Editing a nanobody against isochorismatase

Target, isochorismatase: MPAKNADLHGSAPDKCEVALLIIDMINDLEFPEGEMILPQALKVAKRIAALKARSVEAGVPVIYVNDNFGRWRSDFSAQVDHCLHDGVRGEKLTELLQPGTDDYFVLKPKHSGLYSTSLELLLDYLQARTLILTGIAGNICVLFTANDAYQRDFHLLVPADCTASNTCAENEAALEQMKLVLKADTRAAAEIELPRPGATGTKAQHRGSSGLVAGNCLLSQRDNGM

Starting nanobody, numbered sequentially along the chain: QLQLVESGGGLVQPGGSLRLSCEASGFTVSDFTPAWYRQAPGKQRELVAFILDGGQKIYADSVKGRFTISRDNAKNTVYLQMNSLRPEDTAIYYCAKHEYYSGTRSTVYWGKGTPVTVSS

Structure prediction before any mutation:
């Protein structure tokens, strides 16, 4: 079937008040700053992959939101194939986060995933009200998407260990901005409690945590700075 | 002038098939989400299928496995192939264009609709 289908065991509905967004992780990183972000992006990709696995188990829809880079305007599968098979810098990101058959994907022409895209219609279809935002760059596409989502009254979870920017300082500044201004919950991904499968309307965990767990920048030399 | 013209509706027996077409004209930019909706008598208009940016096709649960949305960009046309039709699929079917250009809830442009009746 060319689209998602309920199977006989499709007890996990595609409707869920929480959605996981994976922003710009299917990425060849062949742009000038790609070498700068790659080490942090790899650490973050592993954390996102673990969160994605939990999300799939919990019935939380997973949405890849990806820049089309001016080339892949209507063919996300071609973009994935390019990242896996053309010897690109970002290949390992795609290996860690390869889209599954039940995942959704949206290509975006600009920084924000909500600007001039079908993402809003998809989120309405899914009945999502809370977004978990992950990916790169924390200070660019993640931040711009968070801002547009906030203006549309979404509740935001932006796990501090699931975003990366060119530098740790830029990423920490973006996370702080989202926390203070967009009221985002920036707890570590492992501290997020996901809804239980099949329990529509049950609690989505975006409440404050007992403390901020180390993000990718807190694992860096500066934030561990002794 | 921007127009959406649906065709292909009609009367069909249960288990039959129909192919709906929606020809778009006046479009100079391909930055919309093509969608099909339907409205049964006495009910609210409901989303049937749409194509996400990047090509993924999304279907309402009631039509999954039976309906297929597609588009032909060269012909500026969107299709809905409807197989294994049931009486509950009886409705007026509308082609729609969702435009998100302003960054807010979009304007939806509607075709005039094409009626589909499934009855023995």
């Amino acid at each position: 079937m060319p689209a998602k289908n309920a199977d006989l065991h499709g007890s996990a509905p595609d409707k869920c008040e929480v959605a996981l967004l994976i922003i710009d992780m299917i990425n060849d990183l062949e742009f000038p700053e790609g070498e700068m972000i790659l080490p942090q992006a790899l650490k973050v990709a592993k954390r996102i992959a673990a969160l994605k696995a939990r999300s799939v188990e919990a019935g939380v829809p997973v949405i890849y939101v990806n820049d089309n880079f001016g080339r892949w305007r209507s063919d996300f599968s071609a973009q994935v194939d390019h990242c896996l098979h053309d010897g690109v810098r970002g290949e390992k990101l795609t290996e860690l986060l390869q889209p599954g058959t039940d995942d959704y994907f949206v290509l975006k022409p600009k920084h924000s995933g909500l600007y001039s895209t079908s993402l809003e219609l998809l989120l309405d279809y899914l009945q999502a009200r809370t977004l978990i935002l992950t990916g790169i760059a924390g200070n660019i596409c993640v931040l711009f998407t968070a801002n547009d989502a906030y203006q549309r009254d979404f509740h935001l979870l932006v796990p501090a260990d699931c975003t990366a920017s060119n530098t740790c300082a830029e990423n920490e500044a973006a996370l702080e901005q989202m926390k203070l201004v967009l009221k985002a919950d920036t707890r570590a991904a492992a501290e997020i409690e996901l809804p239980r499968p099949g329990a529509t309307g049950t609690k989505a965990q975006h409440r404050g945590s007992s403390g901020l767990v180390a993000g990718n920048c807190l694992l860096s030399q500066r934030d561990n700075g002794m | 002038q921007l127009q959406l013209v649906e065709s292909g509706g009609g009367l069909v027996q249960p288990g039959g098939s129909l192919r709906l077409s929606c020809e778009a004209s006046g479009f100079t930019v391909s930055d919309f989400t093509p969608a099909w909706y339907r409205q049964a008598p006495g009910k609210q208009r409901e989303l049937v299928a749409f194509i996400l940016d990047g090509g993924q096709k999304i279907y309402a649960d009631s039509v999954k496995g039976r309906f297929t949305i597609s588009r032909d960009n060269a012909k500026n046309t969107v299709y809905l192939q409807m197989n294994s039709l049931r009486p509950e699929d009886t409705a007026i079917y509308y082609c729609a264009k969702h435009e998100y250009y302003s960054g807010t809830r979009s304007t939806v442009y509607w075709g005039k609709g094409t009626p589909v009746t499934v009855s023995s």

All structures and binding effects described here were predicted by computation, and none is an experimental finding.

1. The F50A/L52P/D53Y/Y101L variant, set against the starting design, was predicted to be a weaker binder. In the binder's CDR2, Phe50 had rested against target Leu121, Leu122 and Tyr125, Leu52 against target Leu122, and Asp53 had hydrogen-bonded to target Ser118. Binder Tyr101 had no steady partner. The variant could not be placed reliably, but losing an aromatic ring from a hydrophobic patch, or distorting CDR2 with proline, could account for the decline. The starting design was kept.

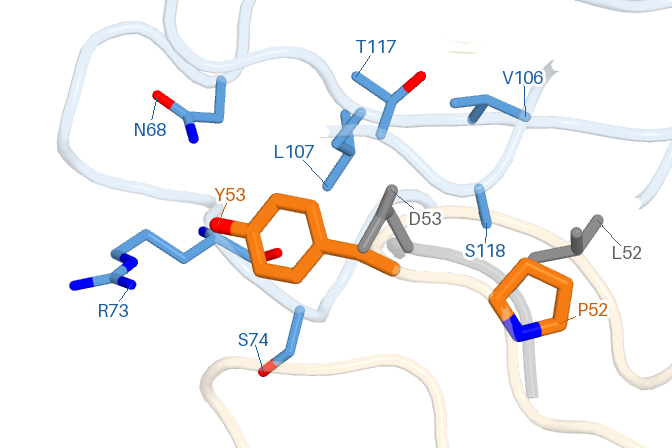
Edits D53Y/L52P laid onto the earlier pose near target Leu107, Thr117 and Ser118, with old side chains gray, new ones orange and target residues blue. Dashes in these pictures mark polar contacts in a single prediction; the text goes by what most predictions agree on, which may be fewer bonds.

2. T33Q/G54Y/G55T/Y100F, when placed in the starting design, shifted predicted binding unfavorably. Binder Thr33 had sat against target Ser118, and binder Tyr100 against target Ser116, Thr117 and Glu120. The two binder glycines had only grazed the surface around target Ser74. Three of the edits added bulk, so crowding was possible, but no dependable pose was available to show it. The edits were dropped.

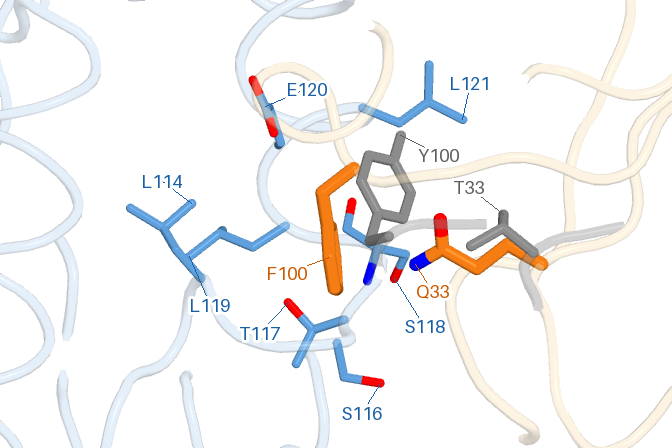
Edits Y100F/T33Q laid onto the earlier pose near target Ser116, Thr117, Ser118 and Glu120.

3. When D53N/Y100S was introduced into the starting design, predicted binding improved. Binder Asn53 kept the aspartate's hydrogen bonds to target Ser118 and added a main-chain bond with target Leu107. Binder Ser100 gave up the tyrosine's packing but hydrogen-bonded to target Arg152 and the backbones of target Leu114 and Ser116. The backbones of binder Tyr101 and Ser106 also reached target Arg152 and Glu120, respectively. The small serine may have let CDR3 settle against this polar loop, although neither edit was tested alone. Both were carried forward.

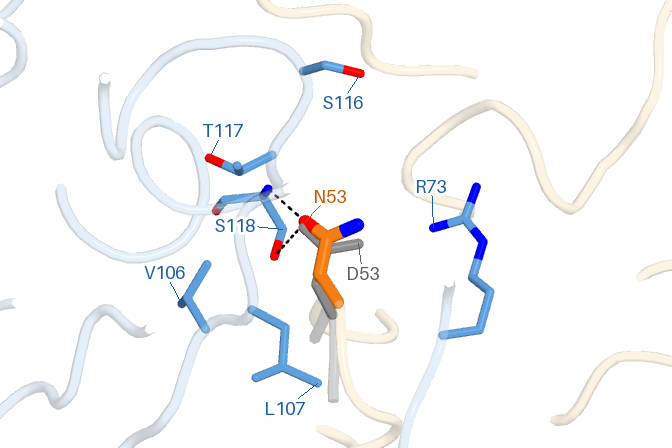
Edit D53N beside target Leu107, Thr117 and Ser118.

4. As far as predicted binding went, F32Y/F50W/N53V/Q56T was strongly detrimental to the best design so far. Binder Gln56 had hydrogen-bonded to the backbones of target Asp103 and Phe105, which the shorter threonine might not reach. Valine could not supply the side-chain hydrogen bonds of binder Asn53, and tryptophan may have overfilled the site of binder Phe50. Binder Phe32 had made no lasting contact. These remained inferences because the variant had no convincing pose, and it was discarded.

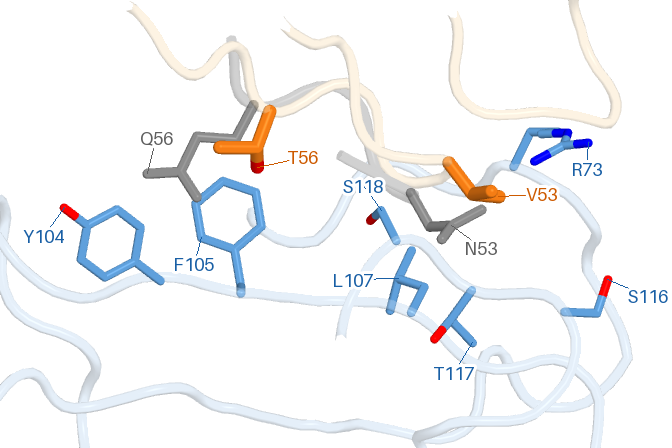
Edits N53V/Q56T laid onto the earlier pose near target Tyr104, Phe105, Leu107 and Ser118.

5. The F50W/L52M/N53S/S100Q variant, set against the best design so far, was predicted to be a much weaker binder. It altered both the hydrophobic contact of binder Phe50 and Leu52 with target Leu122 and the polar contacts of binder Asn53 and Ser100 around target Ser116 and Ser118. Its new contacts could not be established. F50W also appeared in the previous step, which made it a suspect without isolating it. Nothing was carried forward.

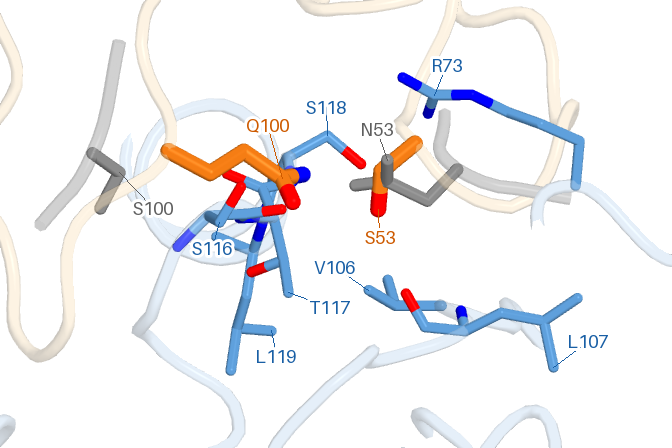
Edits N53S/S100Q laid onto the earlier pose near target Leu107, Ser116, Thr117 and Ser118.

6. F50H/G54S/Y59L/G103M, when placed in the best design so far, shifted computed binding very unfavorably. Histidine put a more polar ring where binder Phe50 had met target Leu121, Leu122 and Tyr125, plausibly a poor match. Binder Tyr59 had bonded to target Tyr125 through its backbone, which leucine could in principle preserve. Binder Gly54 and Gly103 had only brushed the target, the latter near target Arg152, where methionine may have lacked room. No reliable pose emerged, and the edits were set aside.

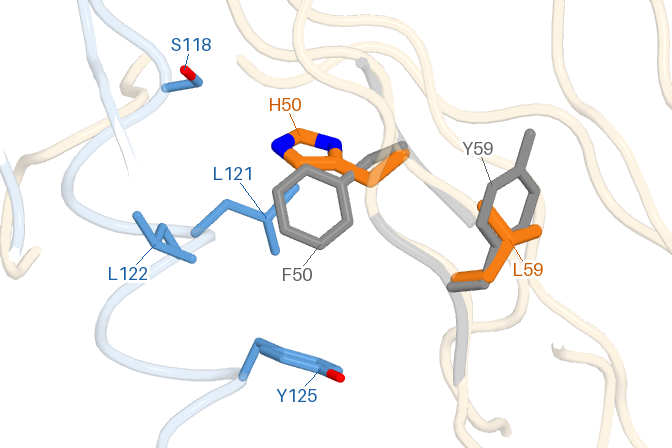
Edits F50H/Y59L laid onto the earlier pose near target Leu121, Leu122 and Tyr125.

7. When G54H/G55E/S100R/Y101N was introduced into the best design so far, modelled binding improved. Where the glycines had offered little, binder His54 now lay against target Ser74 and Asp75 and bonded to the Ser74 backbone. Binder Glu55 hydrogen-bonded to target Ser77 and the backbones of target Phe76 and Ser77, despite the nearby negative charge of target Asp75. Carboxylates pair well with backbone NH groups and hydroxyls, which may have offset the repulsion. Binder Arg100 lost the serine's bonds to target Leu114 and Arg152, but kept the main-chain bond with target Ser116 and lay along Ser116 and Thr117. Binder position 101 switched from target Arg152 to Ser116. Although binder Asn53 lost some contacts, binder Thr33 gained a bond to target Ser118 and binder Leu52 reached target Tyr104. All four edits were kept.

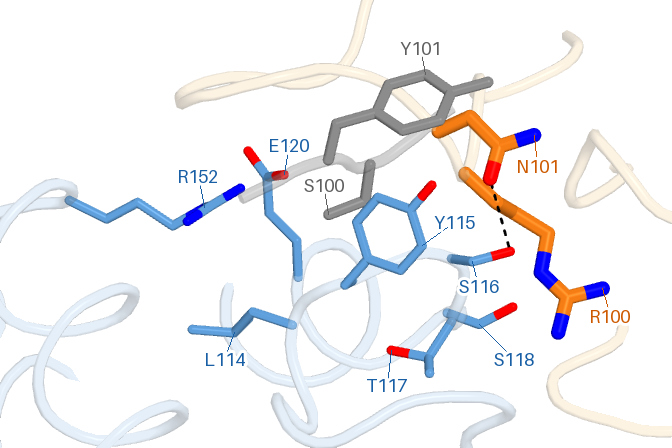
Edits S100R/Y101N beside target Leu114, Ser116, Thr117 and Arg152.

8. For predicted binding, Q56F/Y59M/R100N/G103Q was strongly detrimental to the best design so far. Phenylalanine could not reproduce the hydrogen bonds from the binder's Gln56 side chain to the target backbone. Asparagine offered less length than binder Arg100 for covering target Ser116 and Thr117. Binder Tyr59 and Gly103 had bonded through their backbones to target Tyr125 and Arg152, respectively, and replacing the glycine may have restricted CDR3. With the variant's placement uncertain, these possibilities could not be separated, and it was dropped.

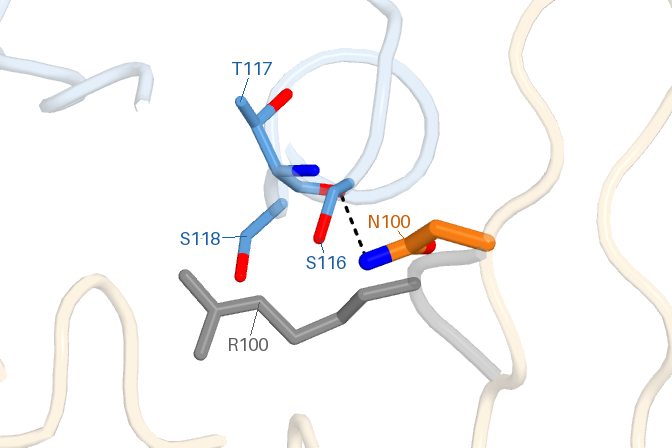
Edit R100N beside target Ser116, Thr117 and Ser118.

9. The H54G/E55G variant, set against the best design so far, was a weaker binder in the prediction. Binder Gly54 only skimmed target Asp75, Phe105 and Leu107, and binder Gly55 lost the glutamate's bonds to target Phe76 and Ser77. Binder Asn53 recovered some earlier contacts but let go of target Phe105. By undoing only the CDR2 half of step 7, this step showed that the His54 and Glu55 pair contributed to predicted binding. Both residues stayed.

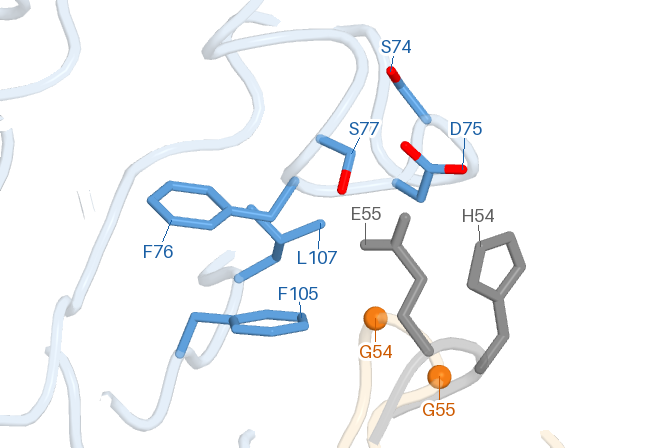
Edits E55G/H54G beside target Ser74, Asp75, Phe76 and Ser77.

10. K57H/T104G, when placed in the best design so far, shifted predicted binding favorably. Binder position 57 had no steady contact as either lysine or histidine. Binder Thr104 had grazed target Gln151 and Arg152, and its glycine replacement similarly grazed target Glu120 and Arg152. Binder His54 even lost its packing against target Ser74, so the contacts did not explain the gain. Glycine might have eased the conformation of CDR3. Both edits were carried forward.

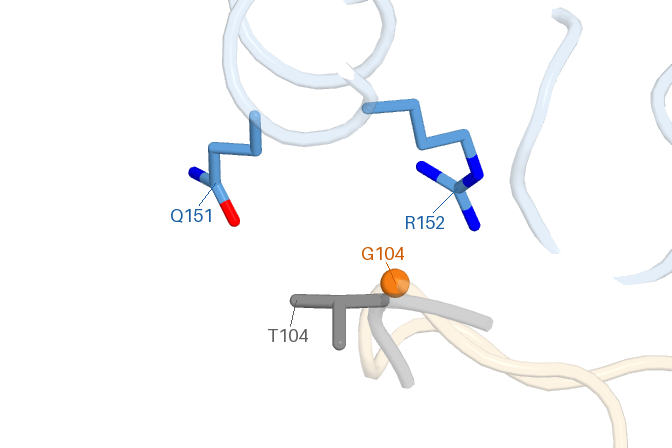
Edit T104G beside target Gln151 and Arg152.

11. When H54G/I58V was introduced into the best design so far, predicted binding was greatly weakened. Glycine removed the contact between binder His54 and target Asp75. Binder Val58 still touched target Tyr104 and Tyr125, as isoleucine had, but the pose shifted. Binder Leu52 parted from target Tyr104, and binder Glu55 lost its bond to target Ser77. As in step 9, removing the histidine accompanied a decline, though the shorter valine may also have fitted the tyrosines less snugly. Neither edit was kept.

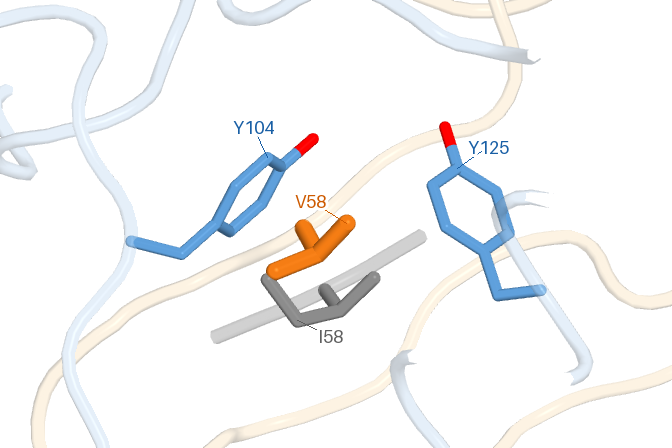
Edit I58V beside target Tyr104 and Tyr125.

12. As far as computed binding went, L52W/E55F/H98V/S106N was strongly detrimental to the best design so far. Binder Leu52 had nestled among target Tyr104, Ser118 and Leu122, a space perhaps too small for tryptophan. Phenylalanine could not replace the bond from binder Glu55 to target Ser77. Binder His98 had touched target Leu121, and binder Ser106 had bonded to target Glu120. No trustworthy pose showed what became of these contacts, and the variant was discarded.

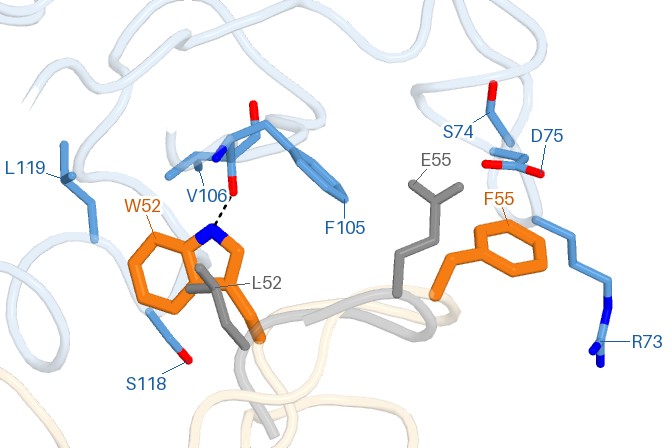
Edits L52W/E55F beside target Ser74, Asp75, Phe105 and Ser118.

13. The T33S/G104Q variant, set against the best design so far, was predicted to be a much weaker binder. Binder Ser33 kept the threonine's hydrogen bond to target Ser118 but, lacking its methyl group, lost the packing. Binder Gln104 found no steady partner where glycine had brushed target Glu120 and Arg152. These small changes hardly explained so large a decline. A backbone preference for glycine at binder position 104 would fit both this step and step 10, but neither isolated it. The edits were dropped.

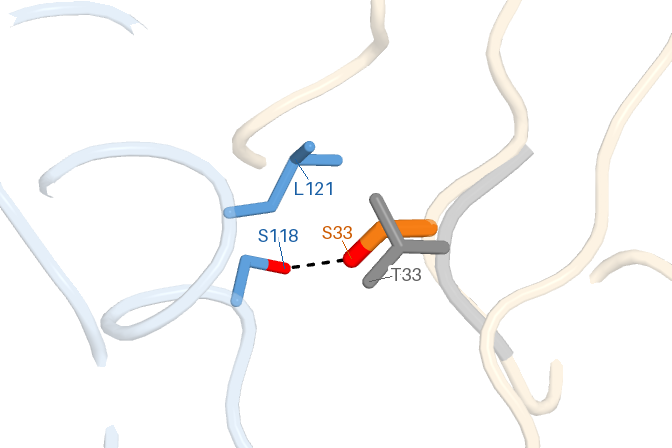
Edit T33S beside target Ser118 and Leu121.

14. R100S/S102Y, when placed in the best design so far, shifted predicted binding unfavorably. Binder Ser100 regained its bond to the backbone of target Leu114 but gave up the arginine's packing along target Ser116 and Thr117. Binder Tyr102 lost the contact that serine had made with target Tyr115. Since binder Ser100 had been part of the gain in step 3, either its value depended on its neighbors or the bulky tyrosine was responsible. Neither edit was kept.

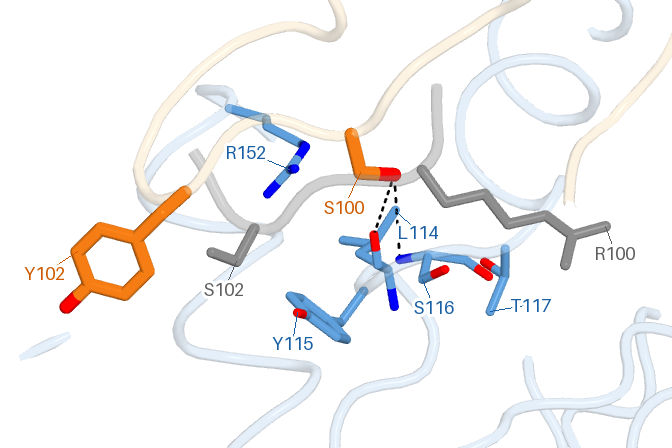
Edits R100S/S102Y, with the old binder laid onto the new pose, near target Leu114, Tyr115, Ser116 and Thr117.

The best design overall came from step 10 and carried D53N/G54H/G55E/K57H/Y100R/Y101N/T104G. It was predicted to bind far better than the starting nanobody, with moderate confidence in the modelled interface.

Final sequence: QLQLVESGGGLVQPGGSLRLSCEASGFTVSDFTPAWYRQAPGKQRELVAFILNHEQHIYADSVKGRFTISRDNAKNTVYLQMNSLRPEDTAIYYCAKHERNSGGRSTVYWGKGTPVTVSS

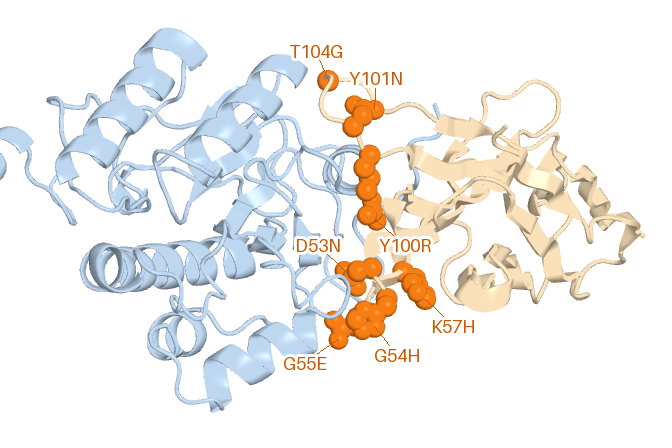
The whole final complex, with the target pale blue, the binder pale orange and the side chains that differ from the start as orange spheres.

The predictions favored a hydrophobic center of binder Phe50, Leu52 and Ile58 against target Tyr104, Leu121, Leu122 and Tyr125. Around it they favored polar binder side chains: the amides of Asn53 and Gln56 for the target backbone near Phe105, Thr33 for target Ser118, and Ser106 for target Glu120. The most direct evidence supported binder His54 and Glu55 together, against the target stretch from Ser74 to Ser77. In the binder's CDR3, the preferred combination had Arg100 and a small Ser102 along target Tyr115 to Thr117, followed by glycines at 103 and 104.

The predictions disfavored variants that resized the hydrophobic center or made it more polar, removed hydrogen-bonding groups at binder positions 53, 55 and 56, or added bulk at binder positions 102 to 104. Because edits always came in groups, these preferences were firmer for combinations than for any single residue.